The target was the exodeoxyribonuclease 7 small subunit from Alphaproteobacteria.

Target sequence: MTDLGTIEEMSFEQAMAELEKTVNRLESGDTPLDESIRLFEYGSRLKKRCEFTLKAAQEKIEKITLDANGVPEGVEEAPF

Starting nanobody (VHH) binder, numbered sequentially along the chain: EVQLVESGGGLVQAGGSLRLSCVASGIKFSIALLAWYRQPPGNERDWVATIFIDSPNYADSVKGRFTVSRDNAKNTLYLQMNSLEPEDTATYYCWDDETDIWGQGTLVTVSS

All structures and binding outcomes described here were predicted by computation, not measured.

## Trial 1: position 100

The edit put glutamine in place of Asp100, a residue in the binder's CDR3 that had no consistent contact with the target. When it was introduced into the starting design, predicted binding improved, and the variant became the running best. Gln100 only grazed target Thr2 and Asp3. Such light contacts explained little, although removing a negative charge near Asp3 of this acidic target may have helped.

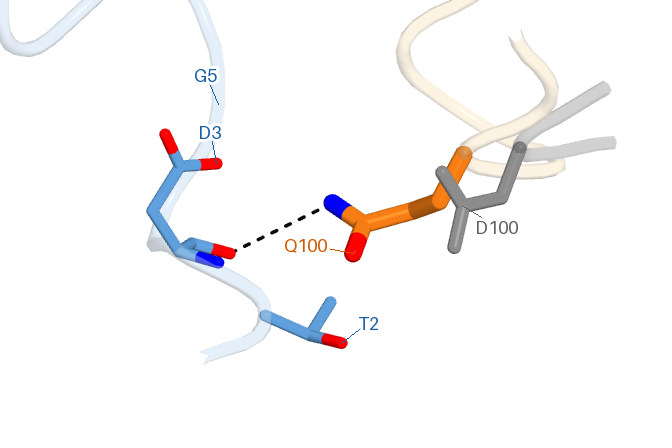
Glutamine (orange) in place of binder Asp100 (gray), with target Thr2, Asp3 and Gly5 (blue). The close-ups each come from a single predicted structure, whose polar contacts are dashed; some don't hold up in repeat predictions, and the text doesn't count them.

## Trial 2: position 97

Glutamine was tried in place of Asp97, which formed a salt bridge from CDR3 to target Arg45. The variant was expected to bind far more weakly than the running best and was discarded. It could not be placed reliably on the target. Glutamine can form hydrogen bonds but carries no charge, so loss of the ion pair was the likely cause.

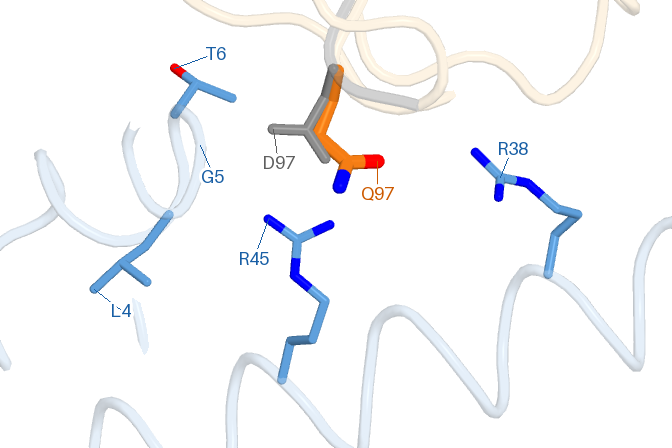
Glutamine in place of binder Asp97, overlaid on the earlier design's pose, with target Leu4, Gly5, Thr6, Arg38 and Arg45.

## Trial 3: positions 31 and 58

This trial combined tyrosine in place of Ile31 in CDR1 with histidine in place of Tyr58 in CDR2. Ile31 lay against target Glu35 and Arg38 and made a backbone hydrogen bond to Arg38, while Tyr58 made one to target Gln14. Modelled in complex with the target, the variant seemed about as good a binder as the running best, and neither edit was kept. Tyr31 retained the old contacts and also reached target Asp34. His58 preserved the bond to Gln14, probably because a backbone interaction depends little on the side chain.

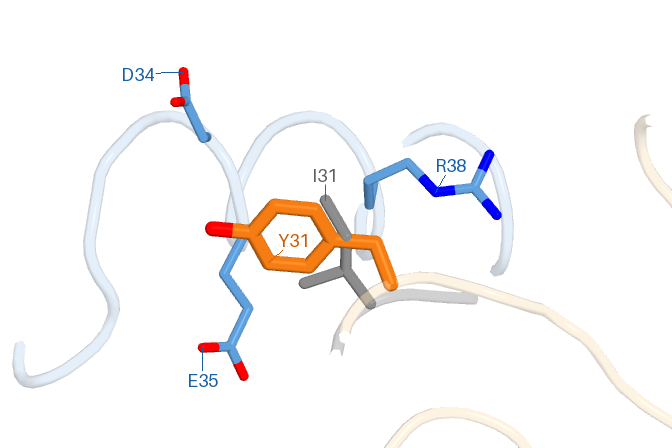
Tyrosine in place of binder Ile31, with target Asp34, Glu35 and Arg38.

## Trial 4: position 55

The binder received asparagine in place of Ser55, a CDR2 residue hydrogen-bonded to target Glu18 and Lys21. Predicted affinity decreased, and the running best was retained. The variant's binding geometry was uncertain. The longer amide may not have fitted where serine's small hydroxyl served both charged partners.

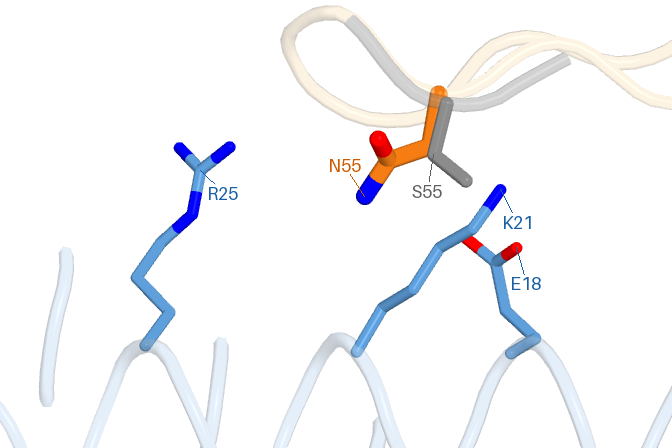
Asparagine in place of binder Ser55, with target Glu18, Lys21 and Arg25.

## Trial 5: position 33

Phenylalanine was put in place of Leu33 in CDR1, which rested against target Thr6, Ile7 and Tyr42. With this edit in the running best, computed binding was greatly weakened, so leucine stayed. No dependable model of the complex emerged. Both side chains are hydrophobic, which suggested that the rigid ring was too bulky for the site.

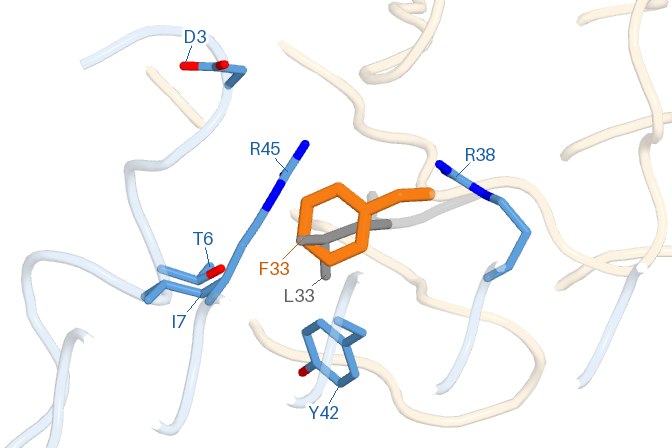
Phenylalanine in place of binder Leu33, with target Asp3, Thr6, Ile7, Arg38, Tyr42 and Arg45.

## Trial 6: position 52

The edit was leucine in place of Phe52, whose ring projected from CDR2 onto target Arg38, Leu39 and Tyr42. Compared with the running best, the variant was expected to bind much more weakly, and it was dropped. Its position on the target was unresolved. Leucine probably could not replace the broad, flat face that an aromatic ring offers to arginine and tyrosine side chains.

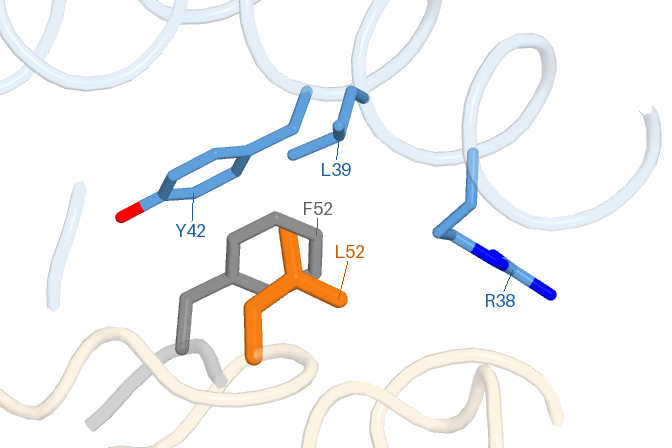
Leucine in place of binder Phe52, with target Arg38, Leu39 and Tyr42.

## Trial 7: position 33

Lysine was tried in place of Leu33, the CDR1 residue in contact with target Thr6, Ile7 and Tyr42. As modelled, the variant seemed a far weaker binder than the running best and was not kept. Its contacts could not be assigned with confidence. Although the target is acidic overall, this patch is largely nonpolar and lies near target Arg38 and Arg45, so a partly buried positive charge was probably costly.

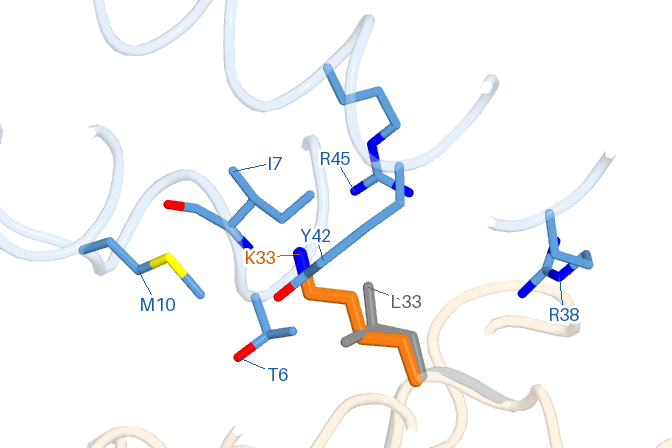
Lysine in place of binder Leu33, overlaid on the earlier design's pose, with target Thr6, Ile7, Met10, Arg38, Tyr42 and Arg45.

## Trial 8: position 33

Glutamine in place of Leu33 presented a neutral, polar binder side chain to target Thr6, Ile7 and Tyr42, which leucine had touched. Predicted affinity fell sharply, and the running best stood. Again, no reliable binding mode was found. Together with the phenylalanine and lysine variants, this suggested that the site needed both nonpolar character and moderate size.

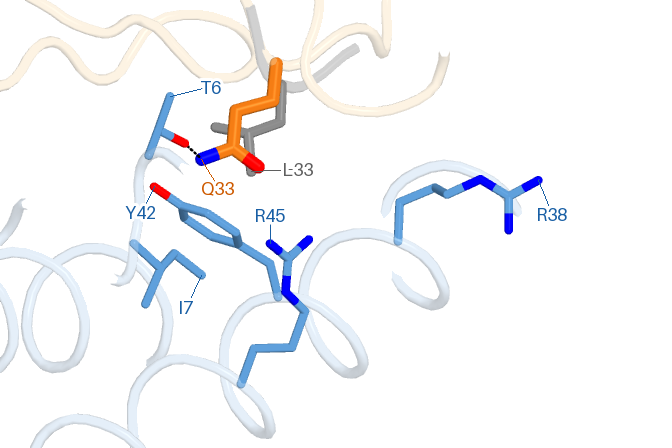
Glutamine in place of binder Leu33, with target Thr6, Ile7, Arg38, Tyr42 and Arg45.

## Trial 9: position 32

The edit put valine in place of Ala32, a CDR1 residue that only brushed target Arg38. When it was introduced into the running best, predicted binding weakened, and alanine was retained. Val32 touched Arg38 just as lightly, so the contacts did not explain the result. The branched side chain may have disturbed the loop between binder residues 31 and 33.

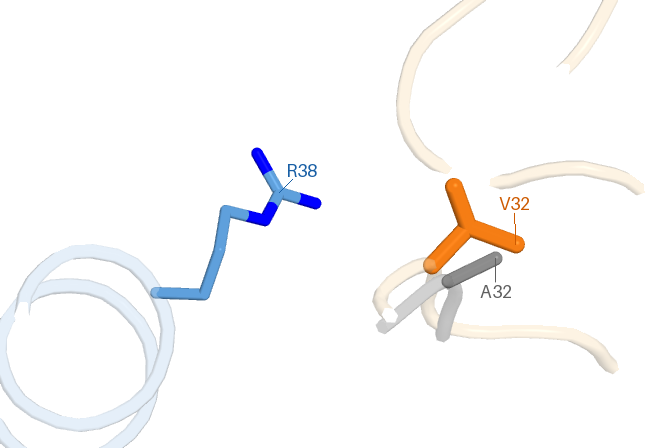
Valine in place of binder Ala32, with target Arg38.

## Trial 10: position 53

Aspartate was put in place of Ile53 in CDR2, which leaned on target Glu35 and Leu39. The variant was expected to bind more weakly than the running best and was set aside. Asp53 formed a salt bridge with target Arg25, but binder Asp54 lost its own bridge to that residue, and binder Phe52 no longer packed against target Arg38. New contacts from binder Asn57 to target Gln14 and from binder Glu98 to Arg38 evidently did not compensate. The edit appeared to give up nonpolar packing merely to relocate an existing ion pair.

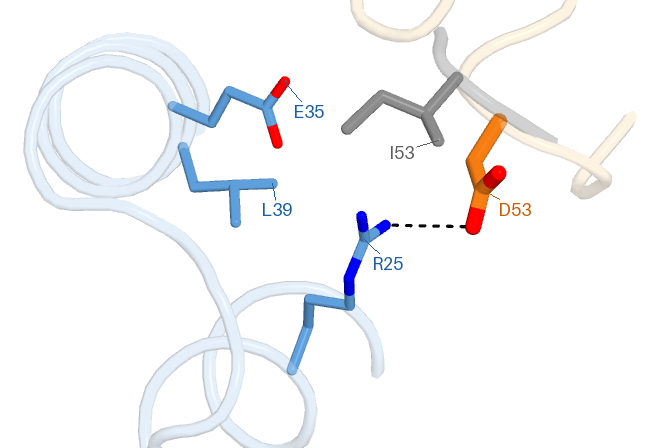
Aspartate in place of binder Ile53, with target Arg25, Glu35 and Leu39.

## Trial 11: position 52

Isoleucine was tried in place of Phe52, the CDR2 residue that covered target Arg38, Leu39 and Tyr42. In the modelled complex the variant seemed a weaker binder than the running best, so phenylalanine stayed. Ile52 still met Arg38 and Tyr42 but not Leu39. Binder Pro56 gained a backbone hydrogen bond to target Lys21, whereas binder Trp47 lost its hold on target Thr6 and Glu9, and binder Ser55 lost its bond to target Glu18. These scattered changes suggested that the ring helped to seat the whole binder.

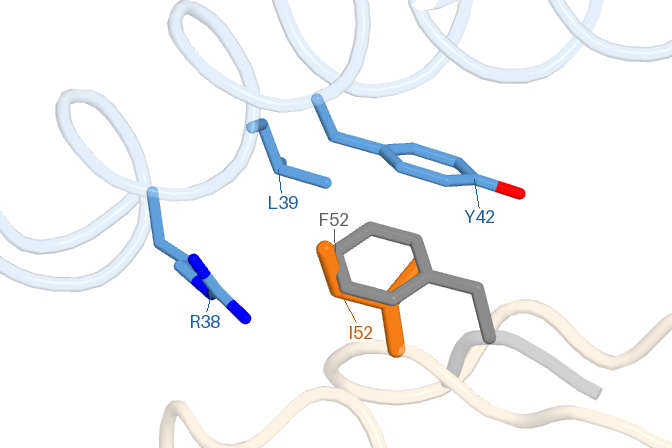
Isoleucine in place of binder Phe52, with target Arg38, Leu39 and Tyr42.

## Trial 12: position 31

Tyrosine in place of Ile31, the CDR1 residue against target Glu35 and Arg38, was now tested alone. Predicted affinity was roughly maintained, and the running best did not change. Tyr31 kept that packing and the backbone hydrogen bond to Arg38, and added target Asp34. Elsewhere, binder Trp95 met target Gly5, binder Trp102 met target Leu4, and binder Gln100 hydrogen-bonded to the Leu4 backbone. Additional contacts thus did not ensure tighter predicted binding.

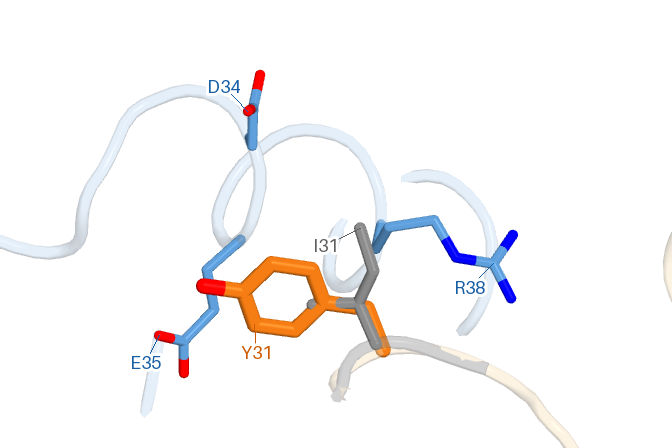
Tyrosine alone in place of binder Ile31, with target Asp34, Glu35 and Arg38.

## Trial 13: position 31

The edit was leucine in place of Ile31, moving the branch point of the binder side chain that lay on target Glu35 and Arg38. When it was introduced into the running best, computed binding improved, and the edit was carried forward. Leu31 kept the earlier interactions and reached target Asp34, while binder Trp95 gained contact with target Gly5. The tyrosine variant had made the same gains without benefit, so these did not explain the difference. Leucine's shape may simply have suited the helix surface or the loop better.

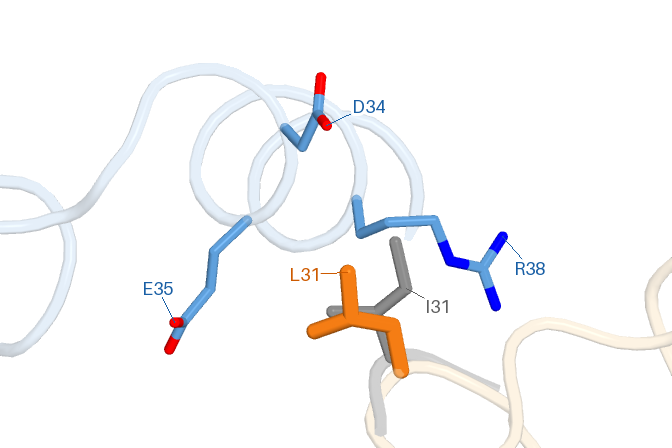
Leucine in place of binder Ile31, with target Asp34, Glu35 and Arg38.

## Trial 14: position 53

Leucine was put in place of Ile53 in CDR2, which in the current running best only skimmed target Arg25, Glu35 and Leu39. The variant was expected to bind more tightly and became the running best. Leu53 settled against all of these residues. Branching farther from the backbone probably brought its methyl groups closer to Leu39 and to the aliphatic stems of the charged side chains.

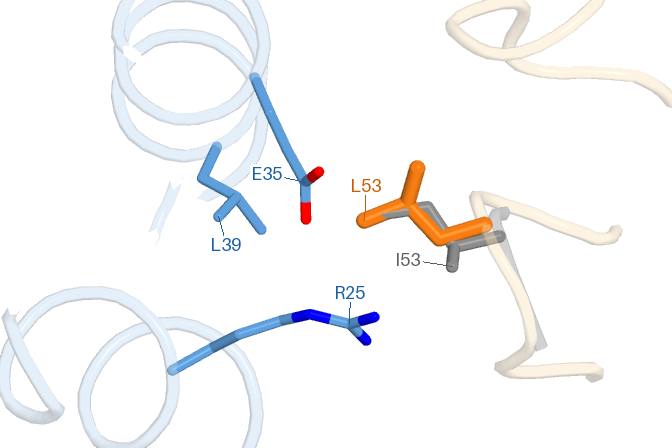
Leucine in place of binder Ile53, with target Arg25, Glu35 and Leu39.

## Trial 15: positions 33 and 95

This trial paired isoleucine in place of Leu33 in CDR1 with tyrosine in place of Trp95 in CDR3. Leu33 contacted target Thr6, Ile7 and Tyr42, whereas Trp95 scarcely reached Thr6. Modelled with the target, the variant seemed a stronger binder than the running best, and both edits were kept. Ile33 packed against Tyr42 alone, while Tyr95 and the binder's framework residue Tyr37 closed in on Thr6. Binder Glu98 also gained a salt bridge to target Arg38. The smaller ring may have allowed a closer fit around Thr6 while position 33 stayed aliphatic, but neither edit could be credited separately.

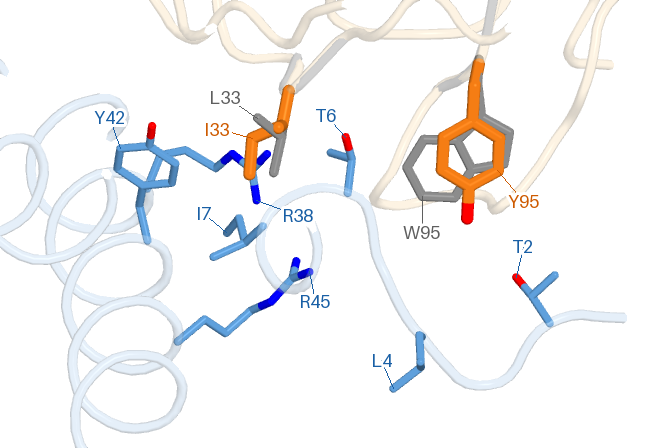
Isoleucine in place of binder Leu33 and tyrosine in place of binder Trp95, with target Thr2, Leu4, Thr6, Ile7, Arg38, Tyr42 and Arg45.

## Trial 16: positions 31 and 52

The binder received phenylalanine in place of Leu31 and leucine in place of Phe52. Leu31 lay along target Asp34, Glu35 and Arg38, and Phe52 along target Arg38, Leu39 and Tyr42. Predicted affinity dropped steeply relative to the running best, and both edits were rejected. No trustworthy arrangement of the complex was obtained. Leucine at position 52 had been very damaging alone and could account for the loss, leaving the effect of Phe31 unknown.

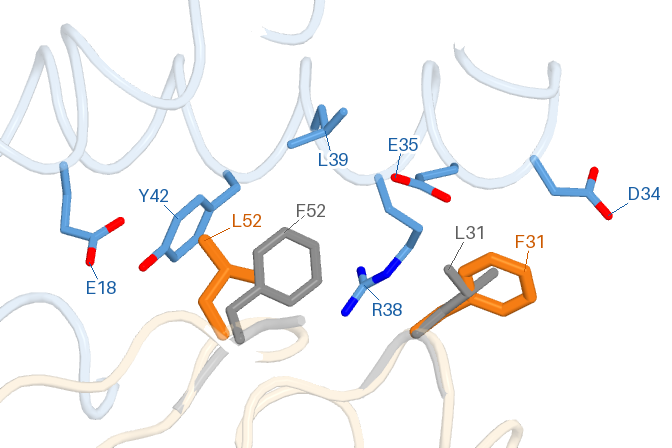
Phenylalanine in place of binder Leu31 and leucine in place of binder Phe52, overlaid on the earlier design's pose, with target Glu18, Asp34, Glu35, Arg38, Leu39 and Tyr42.

## Final design and target preferences

The best design overall came from trial 15 and differed from the start by Leu31, Ile33, Leu53, Tyr95 and Gln100. It was predicted to bind far better than the starting nanobody, and its interface was modelled with confidence.

Final sequence: EVQLVESGGGLVQAGGSLRLSCVASGIKFSLAILAWYRQPPGNERDWVATIFLDSPNYADSVKGRFTVSRDNAKNTLYLQMNSLEPEDTATYYCYDDETQIWGQGTLVTVSS

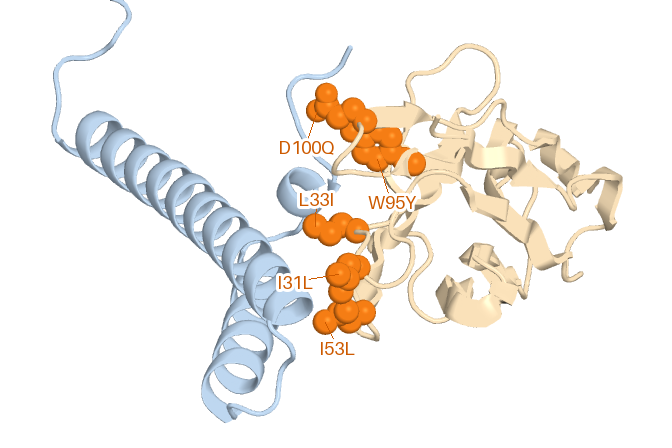
The whole final complex, with the target in pale blue, the binder in pale orange and the side chains that differ from the start as orange spheres.

The predictions favored a closely fitted nonpolar core on the target's helical surface from Asp34 to Tyr42. On the binder, this meant an aromatic ring at position 52, leucines at 31 and 53, and a medium-sized aliphatic residue at 33. Isoleucine there was favored in combination with Tyr95, which joined framework Tyr37 and Trp47 around target Thr6.

Around that core, the predictions favored an acidic residue at binder position 97 facing target Arg45, a small hydroxyl at 55 facing target Glu18 and Lys21, and glutamine over aspartate at 100. The final model also paired binder Lys28, Asp54 and Glu98 with target Asp34, Arg25 and Arg38, respectively, although those positions were never varied.

The predictions disfavored aromatic, charged or polar replacements at binder position 33, larger side chains at 32 and 55, aspartate at 53, and removal of either the Phe52 ring or the Asp97 charge.